# A minibinder against a Lachnospiraceae cyclodeaminase/cyclohydrolase family protein

The starting design is an 83-residue minibinder that lays two helices against a cyclodeaminase/cyclohydrolase family protein from Lachnospiraceae.

Target sequence, possibly one domain of the protein: MKERYSMKQFLENLSSKEPVPGGGGASALIGAISCALCSMVANLTTGKKKYAQYQNRIDELLPILEQLRTDLLLDIQKDADAFYPLSQAYSLDKNTPDYDKIMEEALLTASNAPMKIVEDVSRLIPILEELEQIGSRLAVSDVAVAAAACSAALKGAVMNIYINTKSMKNRETAETMNKRAKELSKDGVKRCDKVYEKICAGMM

Starting design: SAAVKLLLNPIQYFQMRIEAYRADIREAKAELARVEAEAKAKGATKELKRQIRSLKFEIRALQEAVQDVQGYIVRTRKLLAKQ

In silico complex, binder last:
């Protein structure tokens, strides 16, 4: 009941005109869902005789996934925190003294949160690939769902970087951030799609 | 000035966020203590061990969030000092 009410409140706020949560917070939540699905697959695999040869590895993955899910859930509020200076700076008159310095600092701060989300979600990629190979066959469809969610979270998070770096006057910083975001998301999306398509092919 | 206000407002917001995170840390530490006491009294079941681990991860993540926001305050104060 509390969890259902909290989810409803998050979605109501997300669907409103309030500045947060927004696409960054939504992307972190999608990443947390992907992570939770990975945990579910690992939990359905551990302690099973059929998968005994993978027991040590699955037991290593479980706390890693728990930590990552915790981090991604907190990334929702971290994104909101990091956006606050930019939300205030948008009301500045362009003739304000130090306008460029104030805006550039706000854009940098706002860009770091979705970069953290990209990095956190990217940690799921090798885990998805591994669970496709060693996870319970009864849960392989949930690996595909997790892969689709991971891909969506990467795409969403990098968009929240690009919207801010597009406005930066410091093009060296913007290009450095864009390069990292692009490298992580392009590799990650490709690998998530490969996992998804392999599972699809096995079911069709 | 408007510029000074726009730098002071984030500092005040961030101070409020730190206090909110610290309140969450205190709550998580209290719950951790309760679950640890239950595990000591009844034996640490798999579920109790999972709850303890989850609470420790949460406390660490919240402590990291405090550090992040403290960093934002430092950077904002450096910009304010240049006014």
């Amino acid at each position: 009941m509390k969890e259902r009410y909290s989810m409803k409140q998050f979605l109501e706020n997300l669907s409103s005109k309030e500045p947060v949560p927004g696409g960054g917070g939504a992307s972190a939540l999608i990443g947390a869902i992907s992570c939770a699905l990975c945990s579910m697959v690992a939990n359905l695999t551990t302690g099973k005789k059929k998968y005994a040869q993978y027991q040590n590895r699955i037991d290593e993955l479980l706390p890693i996934l728990e930590q990552l899910r915790t981090d991604l859930l907190l990334d929702i509020q971290k994104d909101a925190d990091a956006f606050y200076p930019l939300s205030q700076a948008y009301s500045l008159d362009k003739n304000t003294p130090d306008y460029d310095k104030i805006m550039e600092e706000a854009l940098l701060t706002a860009s770091n949160a979705p970069m953290k989300i990209v990095e956190d979600v990217s940690r799921l990629i090798p885990i998805l690939e591994e669970l496709e190979q060693i996870g319970s066959r009864l849960a392989v469809s949930d690996v595909a769902v997790a892969a689709a969610a991971c891909s969506a979270a990467l795409k969403g998070a990098v968009m929240n970087i690009y919207i801010n770096t597009k406005s930066m006057k410091n093009r060296e910083t913007a290009e450095t951030m864009n390069k990292r975001a692009k490298e992580l998301s392009k590799d990650g999306v490709k690998r998530c799609d490969k996992v998804y398509e392999k599972i699809c092919a096995g079911m069709m | 000035s408007a510029a000074v206000k726009l730098l002071l407002n984030p500092i005040q917001y961030f101070q409020m966020r730190i206090e909110a995170y610290r309140a969450d840390i205190r709550e998580a530490k209290a719950e951790l203590a309760r679950v640890e006491a239950e595990a000591k009294a009844k034996g640490a079941t798999k579920e109790l061990k999972r709850q303890i681990r989850s609470l420790k991860f949460e406390i660490r993540a919240l402590q990291e969030a405090v550090q992040d926001v403290q960093g934002y305050i430092v950077r904002t104060r450096k910009l304010l000092a240049k006014q």

The binder's first helix runs along a largely helical surface, from target L92 past Y84 and P85 to D81 and Q77. Its second helix stretches from target P63 and E66, past K78, to K101 and E105. All structures and effects on binding described here come from a prediction model, not from laboratory tests. Each variant is compared with the baseline, the highest-ranked design up to that point.

## Along the second helix

The first variant makes the change V69→L in the binder's second helix, where valine only grazes target D81. It is predicted to bind more tightly and becomes the baseline. Leucine rests against D81, so its extra reach probably fills a gap. Elsewhere, binder R50 and S54 gain polar contacts with target E66, and binder Y72 meets target N112, while binder F57 leaves target T70.

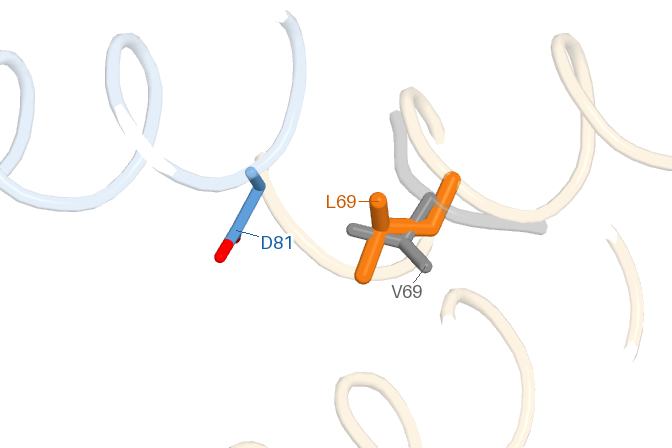
V69→L beside target D81, with the old side chain in gray, the new one in orange and the target in blue. The close-ups each come from a single predicted structure, whose polar contacts are dashed; the text follows the consensus of the predictions, so the two can differ.

Next, D24→S in the first helix is paired with L79→E in the second. The aspartate touches target M1, and the leucine lies against target K101 and E105. This variant ranks lower, and the baseline stays. S24 has no lasting contact with the target, while E79 makes a backbone hydrogen bond with K101 but brings its negative charge close to E105. Repulsion and lost packing are plausible causes, though the two changes cannot be judged separately.

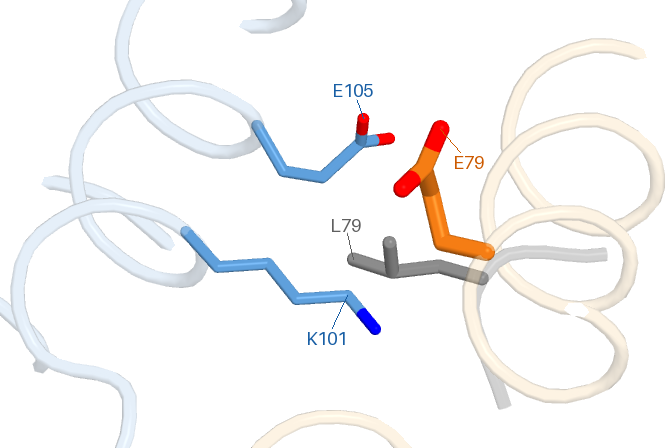
L79→E with target K101 and E105.

Another variant combines F57→Y and K82→Q, both in the second helix. The phenylalanine sits against target P63, E66 and Q67, and the lysine makes no consistent contact. Together they are predicted to improve binding, and both join the baseline. Y57 lies along target Q67, T70 and D71 and hydrogen-bonds to D71, while Q82 hydrogen-bonds to target K101. Tyrosine may suit this polar patch by adding a hydroxyl to the ring, and glutamine removes a positive charge near a target lysine. Either could account for the gain, which comes despite binder R53 and S54 losing their bonds to target E66.

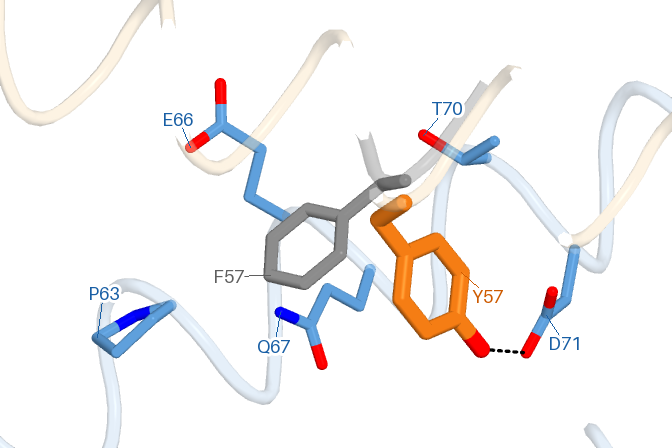
F57→Y among target P63, E66, Q67, T70 and D71.

## The binder's ends and the contact with target K78

A3→V and Q83→H alter opposite ends of the binder. The alanine just brushes target T96, P97 and I102, and the terminal glutamine hydrogen-bonds to target D98. The ranking is essentially unchanged, so neither is kept. Valine makes the same glancing contact and histidine preserves the bond to D98, which probably leaves little to distinguish the designs.

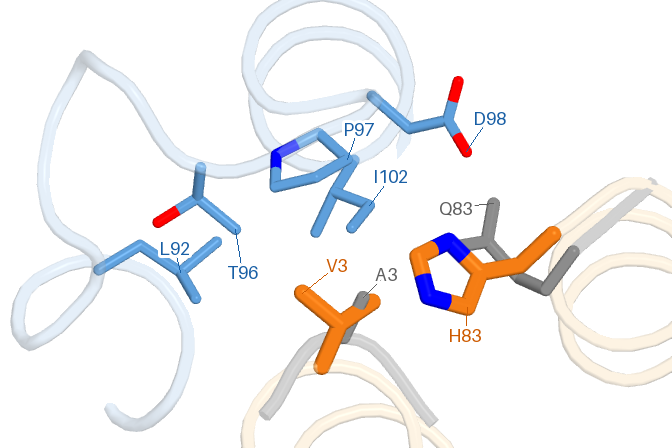
A3→V and Q83→H with target L92, T96, P97, D98 and I102.

D68→E lengthens a second-helix side chain that forms a salt bridge with target K78. Predicted binding stays about level, and the baseline keeps aspartate. The glutamate hardly reaches K78 despite having the same charge. That the bridge can go without an evident cost suggests it contributes little.

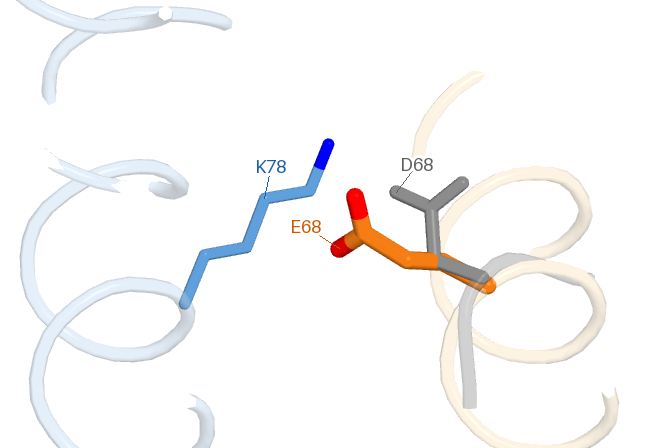
D68→E beside target K78.

## The first helix at target Q77 and D81

Binder R17 lies against target Q77 and D81 and forms a salt bridge with D81. With R17→S, the design is expected to be a weaker binder, and the change is dropped. Serine still hydrogen-bonds to D81, but it supplies neither the charge nor the long side chain that covered these residues. A hydrogen bond alone seems a poor substitute, although the bridge from binder D68 to target K78 also disappears.

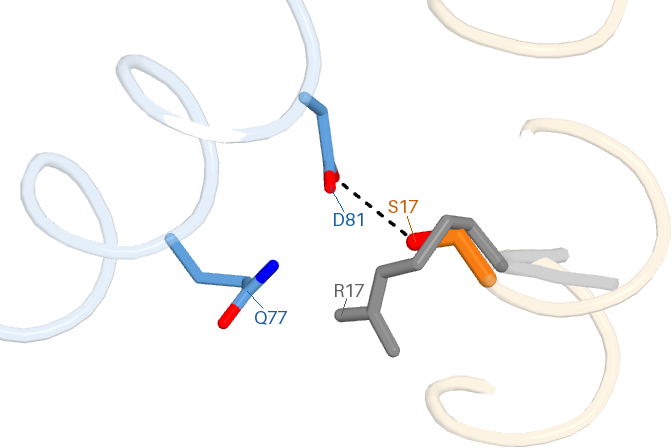
R17→S with target Q77 and D81.

One helical turn along, Y21→L replaces a ring that contacts target L74 and Q77 and hydrogen-bonds to D81. This is predicted to impair binding, so tyrosine stays. The leucine holds no steady contact at all, and binder D68 loses its salt bridge as well. Leucine is hydrophobic, but it probably lacks the reach and flat face needed to meet the target from here.

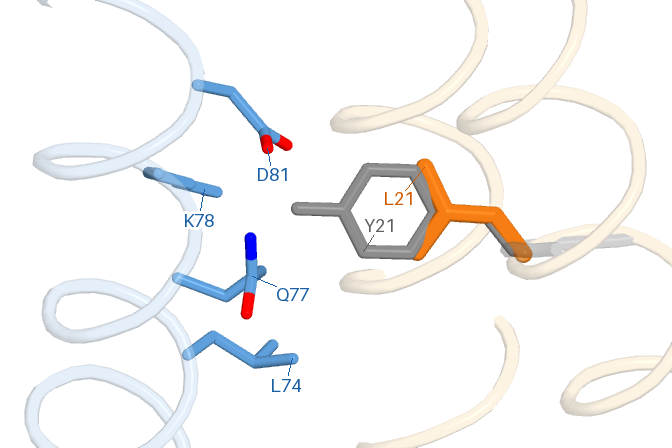
Y21→L with target L74, Q77, K78 and D81.

## The first helix from target Y84 to I102

L6→R puts a charge where the binder's leucine nestles among target Q88, A89, L92 and I102. The variant ranks about the same and is not adopted. Arginine hydrogen-bonds to Q88 and lies along target Q88, S91 and L92. Its aliphatic stem and polar tip may together make up for the lost contacts with A89 and I102.

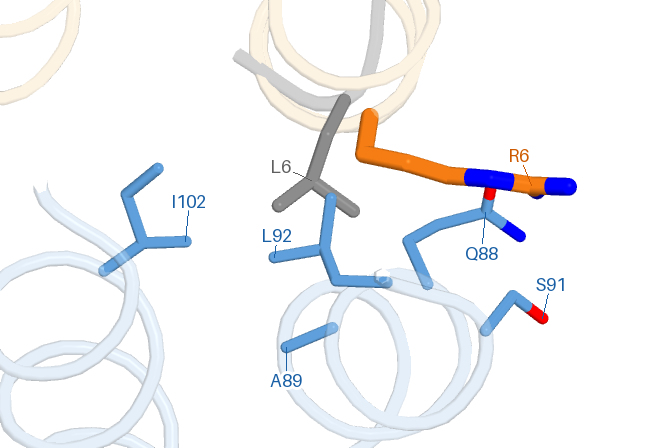
L6→R among target Q88, A89, S91, L92 and I102.

Next door, L7→A trims a side chain that touches target I102. Predicted binding is little affected, and the baseline is retained. This end of the binder settles differently, with A7 against target A89 and L92, binder L6 moving to target Y84 and P85, and binder L8 reaching L92. The new packing may offset the old.

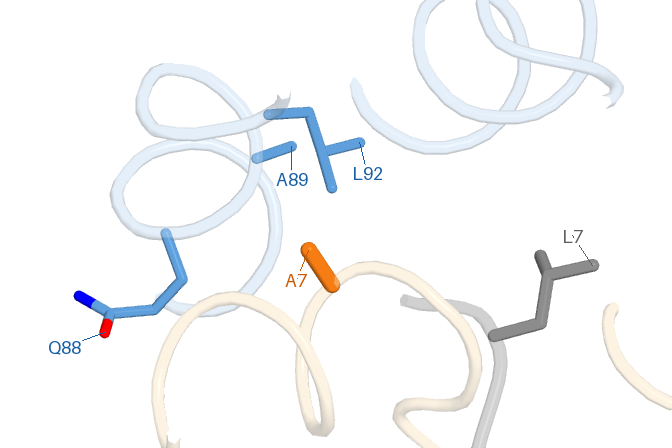
L7→A with target Q88, A89 and L92, the old binder overlaid on the new pose.

P10→I replaces a first-helix proline that rests on target P85. The result is expected to be a stronger binder, and it becomes the baseline. Isoleucine keeps P85 and also meets target Y84, while binder L6 loses touch with target A89. A branched hydrophobic side chain probably covers the neighbouring tyrosine and proline rings better than proline's compact ring can.

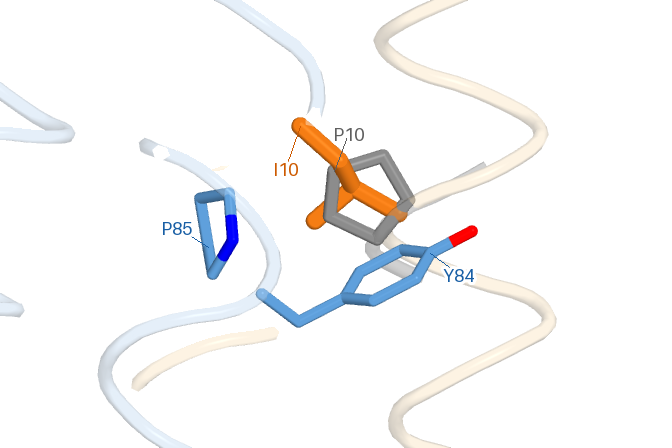
P10→I against target Y84 and P85.

## Around target D81 and Y84

R17→F puts an aromatic ring in place of the arginine that contacts target Q77 and pairs with D81. This variant is predicted to bind more weakly and is set aside. Phenylalanine keeps Q77 but loses D81, and binder Y13 also loses its packing against D81. Serine offered a hydrogen bond and phenylalanine offers bulk, yet neither matches arginine, which points to the value of a long, positively charged side chain here.

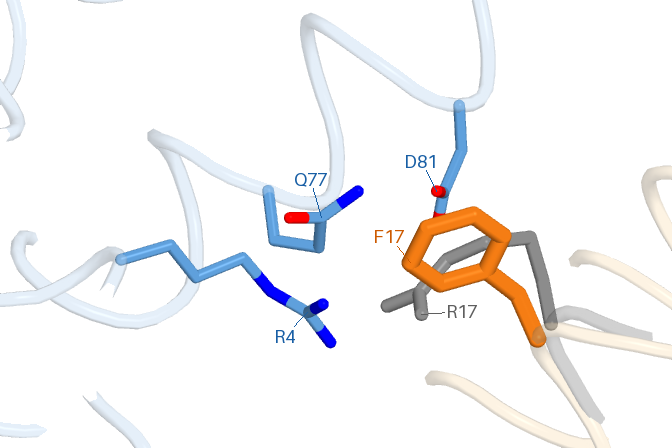
R17→F with target R4, Q77 and D81.

N9→Q and Y21→F come together in the first helix. The asparagine only skims target Y84, while the tyrosine contacts target L74, Q77 and D81 and hydrogen-bonds to D81. The pair ranks level with the baseline, which stands. Q9 hydrogen-bonds to target Y84 and Q88, and F21 keeps L74 and Q77 but gives up D81. Set beside the leucine variant, this suggests that the ring matters more than the hydroxyl at position 21, though Q9 could be masking a loss.

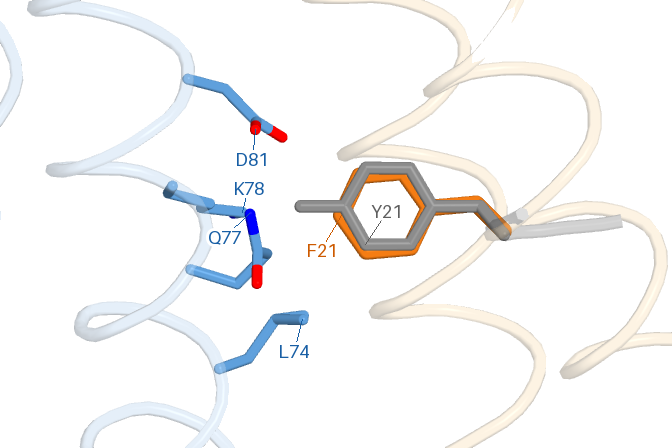
Y21→F with target L74, Q77, K78 and D81.

## Target E66 and the patch from Y84 to I102

L6→I and R50→Y sit at opposite ends of the interface. The leucine now touches target Q88 and L92, and the arginine, in the second helix, forms a salt bridge with target E66. No clear change in binding is predicted, and neither is carried forward. I6 keeps the leucine's partners. Y50 lies against target P63 and E66 and hydrogen-bonds to E66 and the backbone of target L62, which may compensate for the lost bridge.

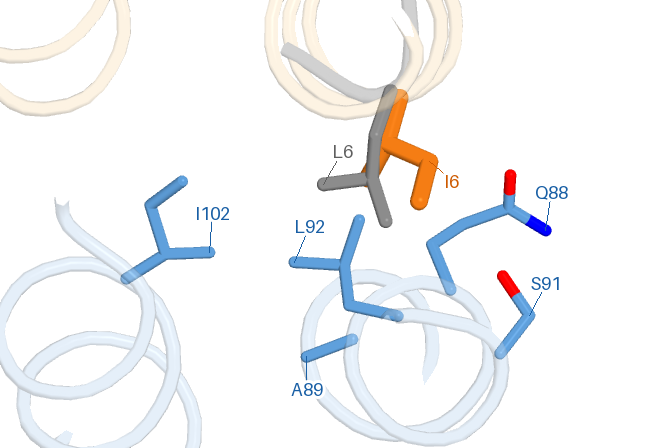
L6→I with target Q88, A89, S91, L92 and I102.

L7→V shortens the binder side chain that meets target I102. The ranking holds roughly steady, so leucine remains. Valine still reaches I102, and together with the alanine variant this suggests that size matters little here.

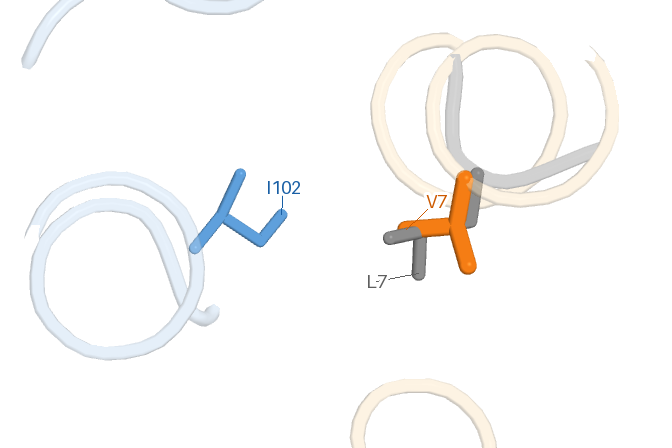
L7→V beside target I102.

L6→I is then made alone, again replacing the leucine against target Q88 and L92. It is expected to bind about as well as the baseline and is not kept. Isoleucine touches the same residues, and binder N9 and I10 gain contacts with Q88 to no evident benefit. This implies that R50→Y was also close to neutral in the earlier pair.

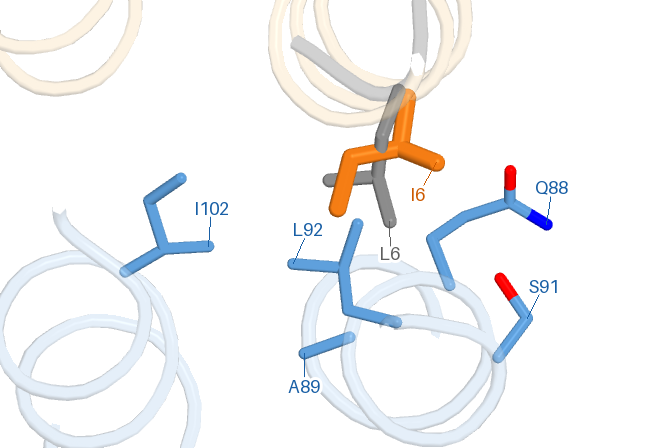
L6→I alone, with target Q88, A89, S91, L92 and I102.

I10→V removes one carbon from the binder side chain covering target Y84 and P85. This variant ranks neither clearly higher nor lower, and isoleucine stays. Valine contacts both rings too, so covering them appears to matter more than the extra carbon.

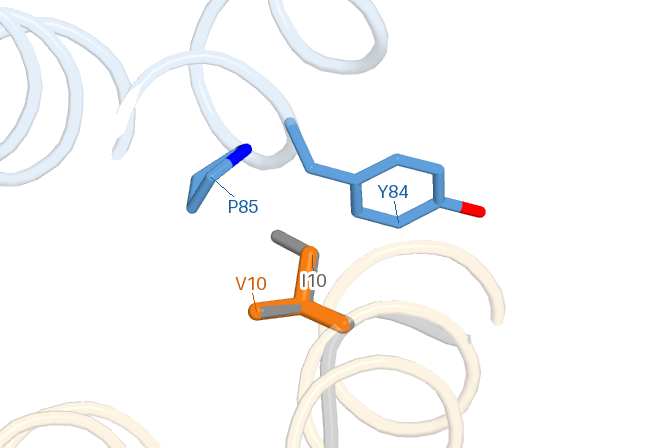
I10→V against target Y84 and P85.

## What the target wants from a binder

The best design overall carries P10→I, F57→Y, V69→L and K82→Q. It ranks far higher than the start, and its interface is predicted with confidence.

Final design: SAAVKLLLNIIQYFQMRIEAYRADIREAKAELARVEAEAKAKGATKELKRQIRSLKYEIRALQEAVQDLQGYIVRTRKLLAQQ

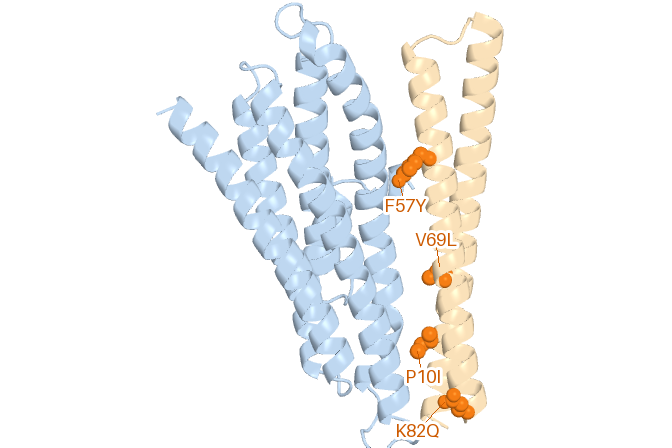
The final complex, with the target in pale blue, the binder in pale orange and the side chains that differ from the start as orange spheres.

The predictions favor a binder anchored on the target's helical stretch from L74 to P85, especially D81. They favor arginine at binder position 17 to pair with D81, an aromatic ring at 21 against target L74 and Q77, and leucine over valine at 69 to reach D81. At position 10, isoleucine or valine covers target Y84 and P85.

Tyrosine at binder position 57, bonded to target D71, is favored only jointly with glutamine at 82, whose contact with target K101 does not persist in the final model. Binder Y13, F14, Y72 and R75 also contact the target but are never varied. Positions 6, 7, 50 and 68 tolerate the replacements tried, without predicted gain.

The predictions argue against serine or phenylalanine at binder position 17 and leucine at 21. Less certainly, since the two changes come together, they argue against an acid at 79 beside target E105 and serine in place of binder D24.